# Mutating a nanobody against a bacterial DUF3024 domain-containing protein

Target sequence: MIDNKDIISMAEVQIRSFVESKRPQDIEVRKKLDFGYSWDGQTALLFEIRPQWNNPAHILHIEFAKIKYIKSSKQWKLYWRRASGKWEAYEPIPSSDNLQELITEISHDGYGCFFG

Starting nanobody (the binder), numbered sequentially rather than by an antibody scheme: QVQLQESGGGSVQAGGSLKLSCAASGRISRHHETGWFRQAPGQDREFVATISFFGSTDYADSVKGRFTISRDNAKNTGYLQMNSLKPEDTAVYYCAAIGASHPQFLPGDAYWGQGTQVTVSS

Here is the predicted structure of the unmutated complex.
């Protein structure tokens, strides 16, 4: 039996590992497009890092996925970002008790919701 | 390669209606949203409405209840029904096929039409 504390403590490692795998190895490519995340102990926000095209000194963090843990159900919820800036539940797999299943879905991006 | 062409713009008095069309050539199913943005002179292009691959619609607060986005996949065409038009709706309207990013900041990540003028007079 894995309790909420154990699940949460392992989650950032999984999220960080995924984001590191998406980061370009070439430092010159990273200047054009990179990836990051934030984690508050319950919610991960994954984002692109890129300069604004018409003002390259301004660096944008463009959030594209939200993964939120729900303690009462021991479920992770997955959201994608609409063009309006609003978060919407990811209809193909809106939740899972397995964080890695959601990370795999984001990575495959079968509907173009996360990476386009 | 996707190419988009808007039509249906024009002039109308306040309270009137217009229906915009966006004909796509090429395959747009690879983009997670299609939709409409508008730009008034001297302003940034702003979000109006989108429809996702799943058929879910989203609207700017300023047009909610007055505008309806739809699409006809067989004709590869999207539509924006604009009712109860106001002078504030005056702008060039662009249809777009949109990736995951915010296209008003990253226009190179979306395909854009040429734009169609909508003018609403009081």
């Amino acid at each position: 039996m894995i309790d909420n504390k154990d699940i949460i403590s392992m989650a950032e490692v999984q999220i960080r590992s995924f984001v590191e795998s998406k980061r370009p190895q070439d430092i010159e490519v990273r200047k054009k497009l990179d990836f990051g995340y934030s984690w508050d102990g319950q919610t991960a926000l994954l984002f692109e890092i890129r300069p604004q095209w018409n003002n390259p000194a301004h660096i944008l963090h463009i959030e594209f996925a939200k993964i939120k843990y729900i303690k009462s159900s021991k479920q992770w919820k997955l959201y994608w970002r609409r063009a309006s800036g609003k978060w919407e539940a990811y209809e193909p797999i809106p939740s899972s008790d397995n964080l890695q299943e959601l990370i795999t879905e984001i990575s495959h991006d079968g509907y173009g919701c996360f990476f386009g | 390669q996707v190419q988009l062409q808007e039509s249906g713009g024009g002039s109308v008095q306040a309270g009137g209606s217009l229906k915009l069309s966006c004909a796509a050539s090429g395959r747009i199913s690879r983009h997670h949203e299609t939709g409409w943005f508008r730009q008034a002179p001297g302003q940034d292009r702003e979000f109006v409405a989108t429809i996702s691959f799943f058929g879910s619609t989203d609207y700017a607060d300023s047009v909610k209840g007055r505008f309806t986005i739809s699409r006809d996949n067989a004709k590869n065409t999207g539509y924006l029904q604009m009712n109860s038009l106001k002078p504030e709706d005056t702008a060039v309207y662009y249809c777009a096929a949109i990736g995951a990013s915010h296209p008003q900041f990253l226009p190179g990540d979306a395909y854009w039409g040429q734009g169609t003028q909508v003018t609403v007079s009081s």

All structures and outcomes here are computed predictions of the interface, not measurements.

## Around the target's Trp80, Arg82 and Tyr111

The first candidate carries Glu33→Tyr/Tyr59→Glu. In CDR1, Glu33 packs against the target's Trp80, Arg82 and Ala83, forms a salt bridge with Arg82 and hydrogen-bonds to the Ala83 backbone. Tyr59, in CDR2, has no steady contact. The predicted effect on affinity is severely detrimental, and no reliable complex emerges. Replacing a well-paired carboxylate with a bulky neutral ring is the likelier cause, though the mutations are not tested separately.

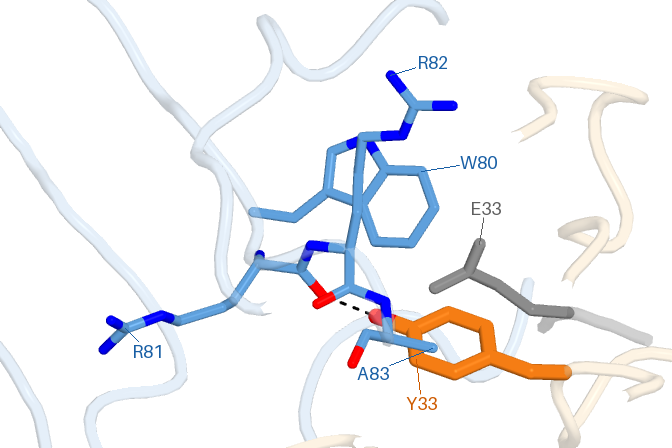
Glu33→Tyr beside the target's Trp80, Arg81, Arg82 and Ala83, with the old side chain gray, the new one orange and target residues blue. These views use one predicted model apiece and draw its polar contacts as dashes; only those that persist from model to model count as bonds in the text.

Next comes Arg30→Lys in CDR1, where the arginine only grazes the target's Gly116. The Lys30 form is predicted to grip the target more tightly, and it becomes the working design. The lysine keeps the positive charge but has no steady contact in this model. Elsewhere, the binder's Asp58 gains packing against the target's Lys86, while the binder's His102 loses it against the target's Arg81. These shifts do not clearly explain the gain.

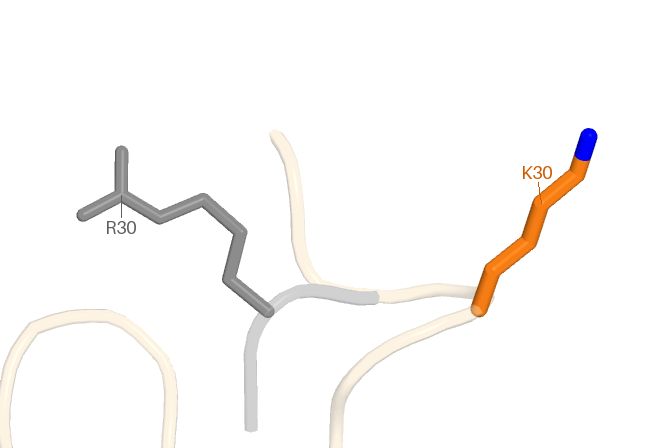
Arg30→Lys, with the old binder laid onto the new pose and no target residue near enough to draw.

Ser52→Asp/Tyr59→Gln alters two CDR2 residues. Ser52 rests against the target's Trp80, and Tyr59 now brushes its Lys86. In a word, the predicted binding is worse. Gln59 still brushes Lys86. Asp52 gains a salt bridge to the target's Arg82 but also sits near the negative Glu88, and the binder's Phe54 loses its packing on Trp80. Repulsion and disturbed packing may cost more than the new ion pair provides.

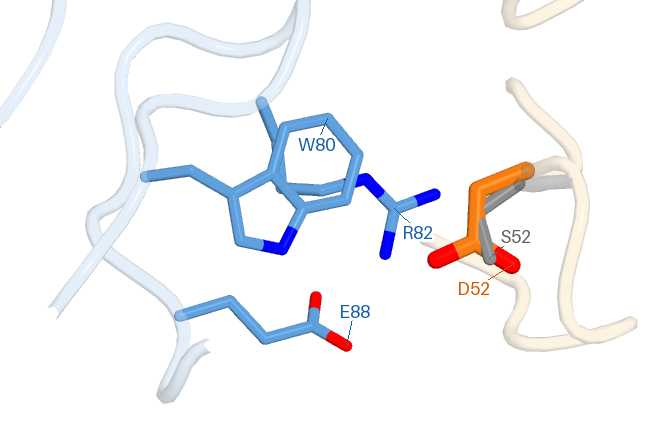
Ser52→Asp with the target's Trp80, Arg82 and Glu88.

His31→Arg replaces a CDR1 residue in light contact with the target's Tyr111. Introduced into this binder, it is a major setback for predicted binding, leaving no dependable pose. So faint a contact does not explain the loss, although a long, charged side chain might fit poorly here or reshape the loop.

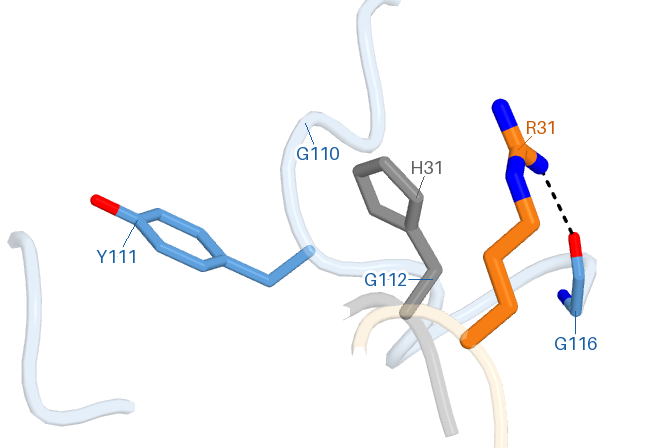
His31→Arg with the target's Gly110, Tyr111, Gly112 and Gly116.

Phe53→Pro/Gly99→Lys spans two loops. Phe53, in CDR2, packs against the target's Tyr111, while Gly99, in CDR3, skims its Gly112 and Gly116. Versus the working design, this candidate is predicted to bind far better, and both mutations are carried forward. Pro53 packs on the target's Trp80, and Lys99 just reaches its Phe115 and Gly116. The binder's Asp58 and Ile98 give up packing on the target's Lys86 and Ala83, respectively. Proline sits well against aromatic rings, and both adding proline and removing glycine can stiffen a loop, so either mutation could contribute.

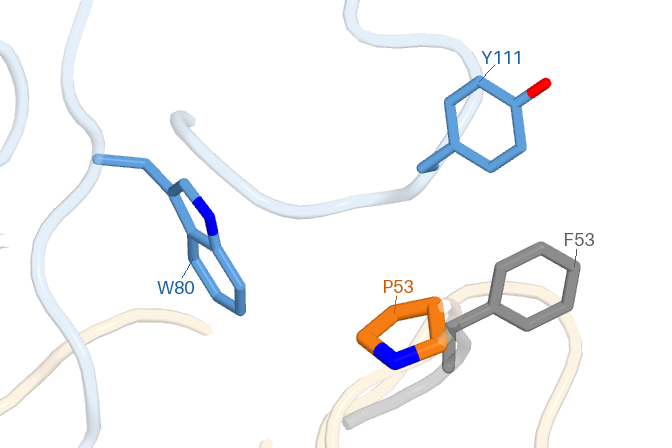
Phe53→Pro with the target's Trp80 and Tyr111.

Thr50→Trp/Ser101→Leu exchanges two small hydroxyl-bearing side chains for larger hydrophobic ones. Thr50, in CDR2, hydrogen-bonds to the target's Arg82, and Ser101, in CDR3, lightly contacts its Arg81, Arg82 and Cys113. The expected effect on affinity is strongly detrimental, with no trustworthy placement of the binder. Either residue could crowd the interface, and tryptophan also removes the hydroxyl that engages Arg82.

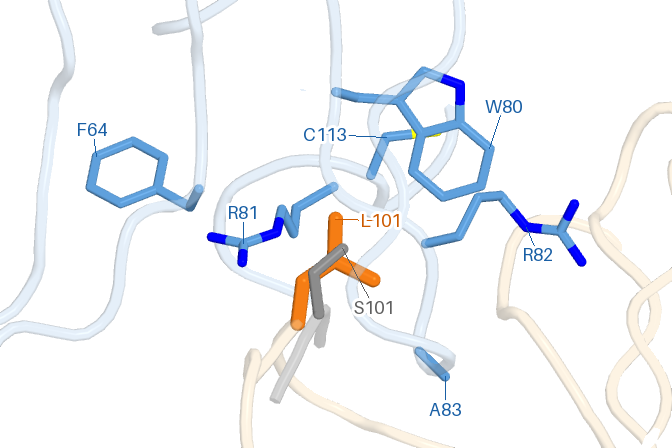
Ser101→Leu among the target's Phe64, Trp80, Arg81, Arg82, Ala83 and Cys113.

## CDR3 and the target's Trp53 and Gly116

Phe105→Val/Pro107→Leu changes residues with little direct role in the working design: Phe105 grazes the target's Ala83, and Pro107 has no stable partner. This form is predicted to hold the target less tightly. Neither new side chain makes a steady contact. The binder's Lys99 gains a backbone hydrogen bond to the target's Gly116, but Leu106, between the mutations, loses its packing on the target's Trp53. The original neighbors may help position that leucine.

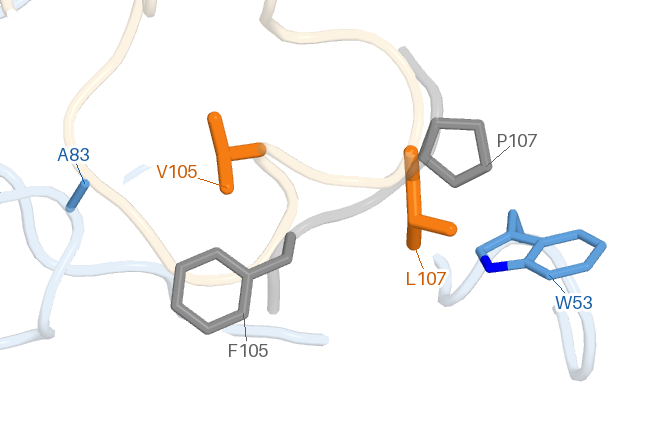
Phe105→Val/Pro107→Leu with the target's Trp53 and Ala83.

Phe105→Tyr/Pro107→Tyr puts tyrosines at the same two lightly engaged positions. Summed up in a word, the prediction is worse. Tyr105 packs against the target's Arg50, Leu60 and Ile62, while Tyr107 finds no partner, and the binder's Leu106 again leaves the target's Trp53. Both candidates remove Pro107, which hints that its ring shapes this stretch. Added packing at position 105 apparently does not compensate.

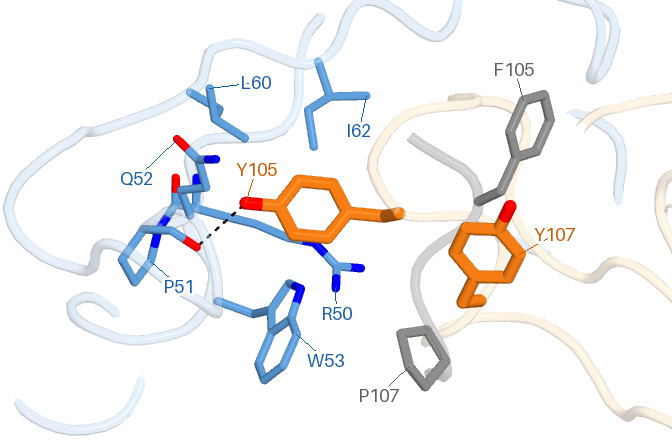
Phe105→Tyr/Pro107→Tyr, with the old binder laid onto the new pose, near the target's Arg50, Pro51, Gln52, Trp53, Leu60 and Ile62.

Lys99→Phe swaps charge for an aromatic ring where the lysine only brushes the target's Phe115 and Gly116. In this binder, it is a roughly neutral change for predicted binding, and Lys99 stays. The ring packs on Gly116 without evident benefit, suggesting that this position does not need a positive charge.

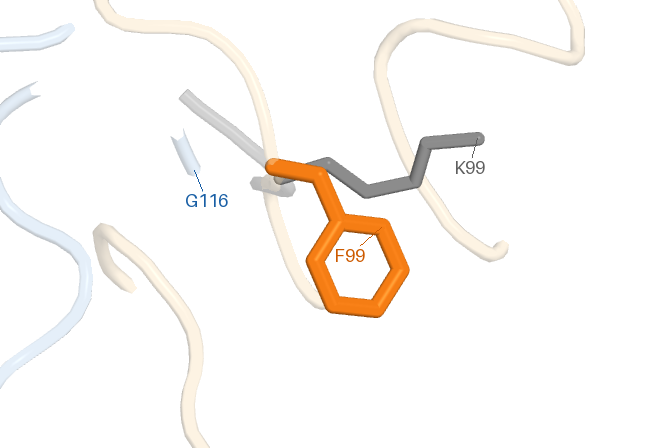
Lys99→Phe beside the target's Gly116.

## CDR2 and the neighboring loops

Phe54→Leu/Asp58→Glu makes two conservative-looking changes in CDR2. Phe54 lies against the target's Trp80, Glu91, Pro92, Tyr111 and Cys113. Asp58 hydrogen-bonds to its Ser84 and forms a salt bridge with its Lys86. Against the working design, the candidate is predicted to bind far worse.

Leu54 keeps that packing except at Glu91, while Glu58 retains the polar contacts and adds a salt bridge to the target's Arg82. Other contacts shift too, including the loss of the binder's Phe47 from the target's Ser84. Leucine may fill the aromatic site less well than a flat ring, or the longer acid may displace the binder.

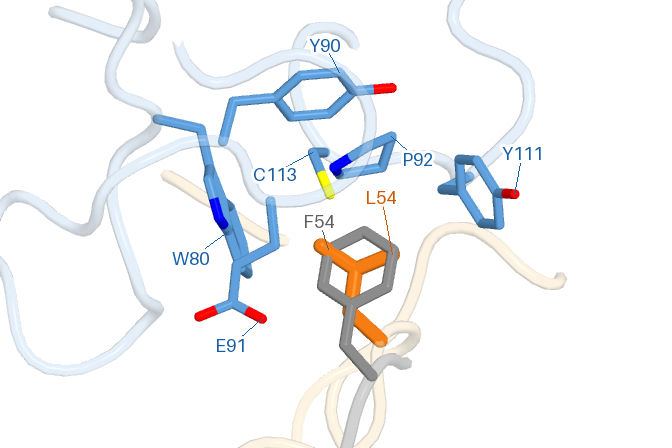
Phe54→Leu with the target's Trp80, Tyr90, Glu91, Pro92, Tyr111 and Cys113.

Lys99→Gln returns to the CDR3 residue that skims the target's Phe115 and Gly116. Essentially no effect on affinity is expected, so the working design is unchanged. Glutamine makes the same faint contacts. With lysine, phenylalanine and glutamine about equivalent, the earlier gain from Phe53→Pro/Gly99→Lys probably owes little to lysine's particular chemistry, although removing glycine may still matter.

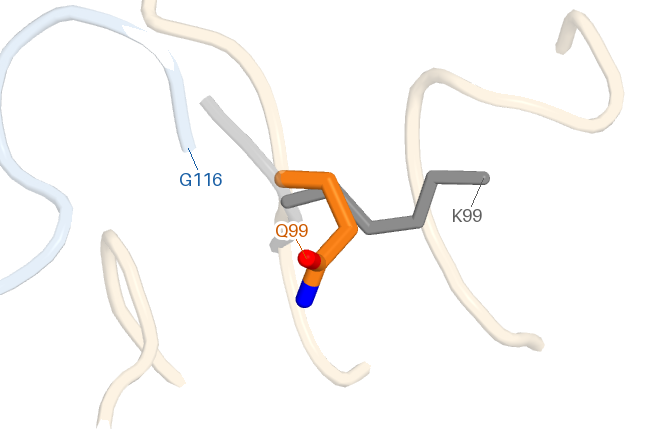
Lys99→Gln beside the target's Gly116.

Ser52→Met/Ala100→Gly enlarges the CDR2 serine that packs on the target's Trp80 and trims a CDR3 alanine that grazes its Gly112, Phe115 and Gly116. This form is predicted to grip far less tightly, and it cannot be placed with confidence. Methionine may be too large for the space beside Trp80, or glycine may loosen CDR3. This candidate alone cannot distinguish the two.

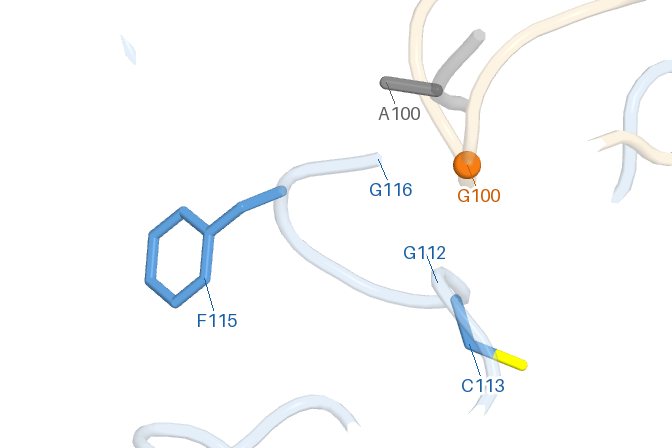
Ala100→Gly with the target's Gly112, Cys113, Phe115 and Gly116.

Ser52→Met/Pro103→Leu combines the same change beside the target's Trp80 with replacement of a CDR3 proline that lightly contacts its Ala83. The short verdict on predicted binding is much worse, again without a credible pose. Methionine is the shared mutation, which strengthens the case for crowding at position 52, though losing the proline could also hurt.

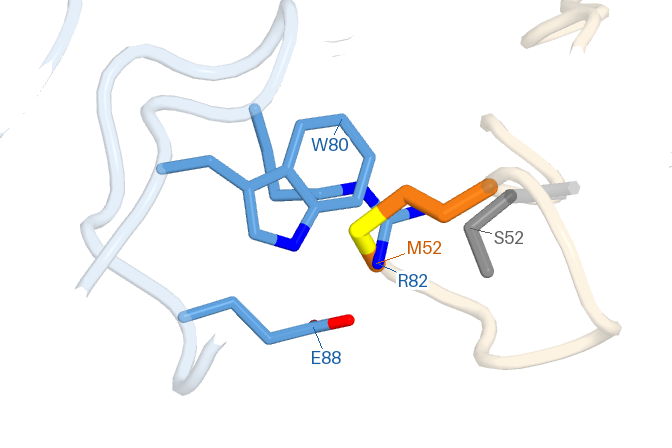
Ser52→Met, with the variant laid onto the earlier design's pose, near the target's Trp80, Arg82 and Glu88.

Thr50→Trp/Ser56→Tyr places large rings at two polar CDR2 positions. Thr50 hydrogen-bonds to the target's Arg82, while Ser56 bonds to Arg82 through both backbone and side chain, and also to the target's Glu88. Together the mutations are a severe setback for predicted binding, and no convincing complex forms. The network around Arg82 probably needs compact hydroxyl groups. Both candidates with Trp50 lose their pose, but neither isolates it.

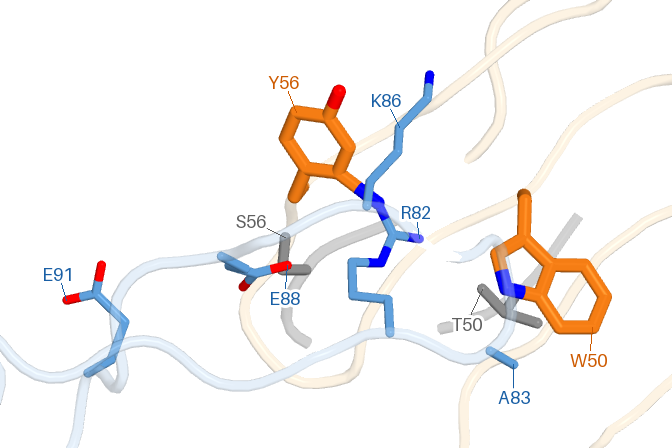
Thr50→Trp/Ser56→Tyr with the target's Arg82, Ala83, Lys86, Glu88 and Glu91.

Phe54→Thr/Asp58→Glu revisits the ring nestled among the target's Trp80, Pro92 and Tyr111, and the acid paired with its Ser84 and Lys86. Compared with the working design, it is predicted to bind far worse. Unlike the leucine version, it has no reliable pose. Both contain Glu58, so that difference suggests small, polar threonine suits this largely hydrophobic site even less than leucine. Any cost of Glu58 itself remains unresolved.

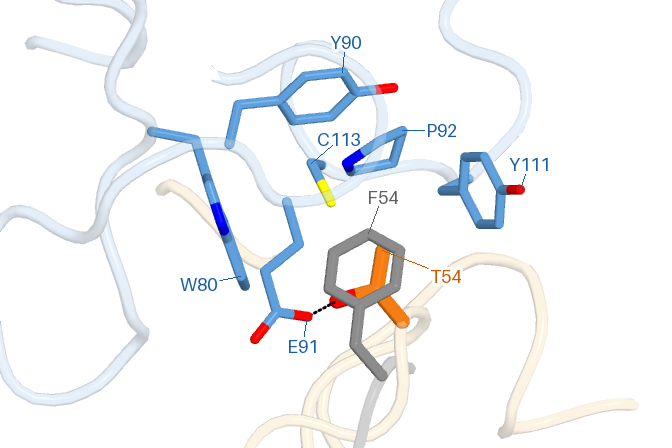
Phe54→Thr with the target's Trp80, Tyr90, Glu91, Pro92, Tyr111 and Cys113.

## Along the target's C-terminal loop and Trp80

In His32→Arg/Ala100→Gly, the CDR1 histidine being replaced brushes the target's Tyr111, and the CDR3 alanine skims its Gly112, Phe115 and Gly116. The predicted effect on affinity is beneficial, and this becomes the working design.

Arg32 lightly contacts the target's Tyr111, Gly112 and Gly116, while Gly100 forms a backbone-to-backbone hydrogen bond with its Gly112. The binder's Phe54 and Ile98 gain packing on the target's Tyr90 and Ala83, respectively. Removing the methyl group may let the backbones approach, though arginine could share the credit. Since Gly100 is tolerated here, Met52 looks more responsible for the earlier loss with Ser52→Met/Ala100→Gly.

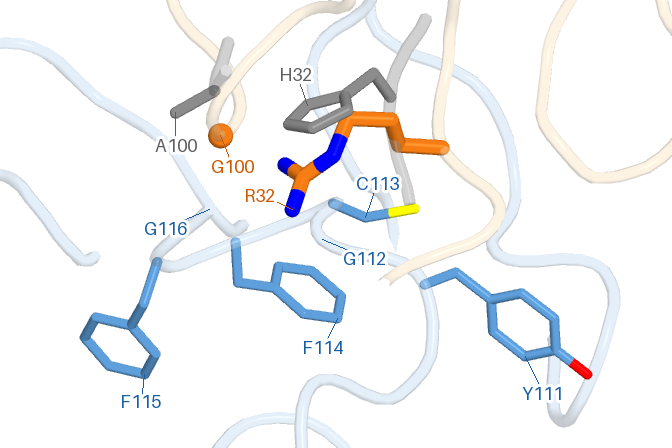
His32→Arg/Ala100→Gly with the target's Tyr111, Gly112, Cys113, Phe114, Phe115 and Gly116.

Ser52→Thr adds just a methyl group to the CDR2 residue resting on the target's Trp80. The Thr52 form is predicted to grip less tightly, so serine stays. Threonine packs on the target's Trp80 and Arg82, and the binder's Phe47 gains contact with the target's Ala83. However, the binder's Pro53 and Phe54 both lose Trp80, and Phe54 also loses the target's Tyr90. Even modest bulk seems to push these neighbors away, consistent with the aspartate and methionine candidates.

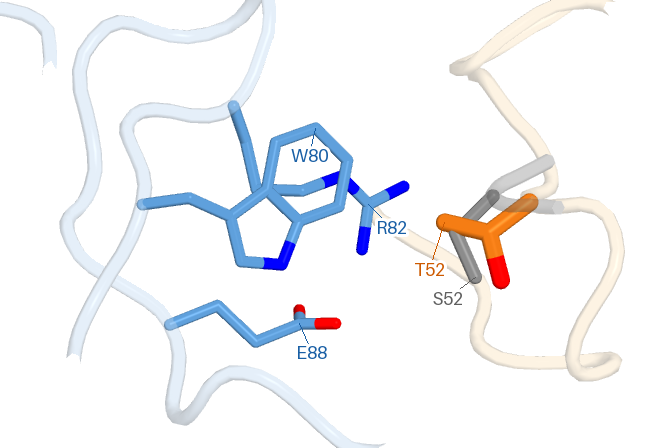
Ser52→Thr with the target's Trp80, Arg82 and Glu88.

## The interface as a whole

The best design carries Arg30→Lys/His32→Arg/Phe53→Pro/Gly99→Lys/Ala100→Gly. It has a confidently modelled interface and is predicted to bind far better than the starting nanobody.

Its sequence: QVQLQESGGGSVQAGGSLKLSCAASGRISKHRETGWFRQAPGQDREFVATISPFGSTDYADSVKGRFTISRDNAKNTGYLQMNSLKPEDTAVYYCAAIKGSHPQFLPGDAYWGQGTQVTVSS

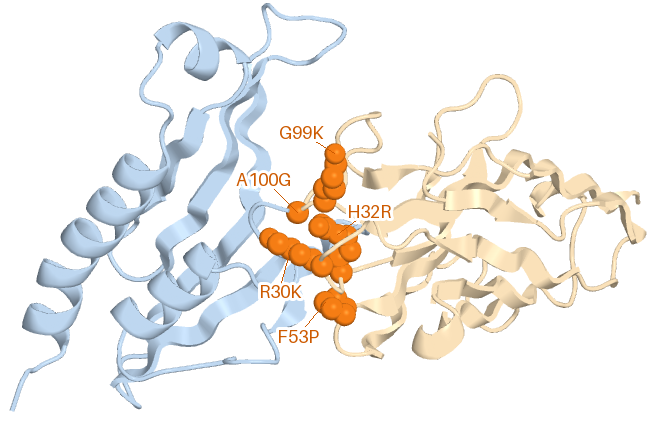
The whole final complex, with the target pale blue, the binder pale orange and side chains that differ from the start as orange spheres.

The predictions favor a binder that surrounds the target's Arg82 with an acid at position 33 and small hydroxyl residues at 50 and 56, while Asp58 engages the target's Ser84 and Lys86. Against the target's Trp80, they favor serine at 52, proline at 53 and phenylalanine at 54, whose ring also reaches the target's Tyr90, Pro92 and Tyr111. Much of this evidence comes from paired mutations, so individual contributions are uncertain.

Along the target's C-terminal loop, they favor close backbone contact, with Gly100 (introduced alongside Arg32) and Ser101 bonding to the target's Gly112 and Cys113. In this final model, the binder's Lys30 also forms a salt bridge with the target's Asp109. Further along CDR3, the binder's His102, Leu106 and Asp109 meet the target's Glu48, Trp53 and Arg50, respectively. Position 99 accepts varied side chains.

The predictions argue against arginine at 31, anything larger than serine at 52, bulky rings around the target's Arg82, smaller replacements for Phe54 combined with Glu58, and changing both residues that flank Leu106. Here, an added salt bridge or packing contact repeatedly brings no predicted gain when it disturbs contacts already in place.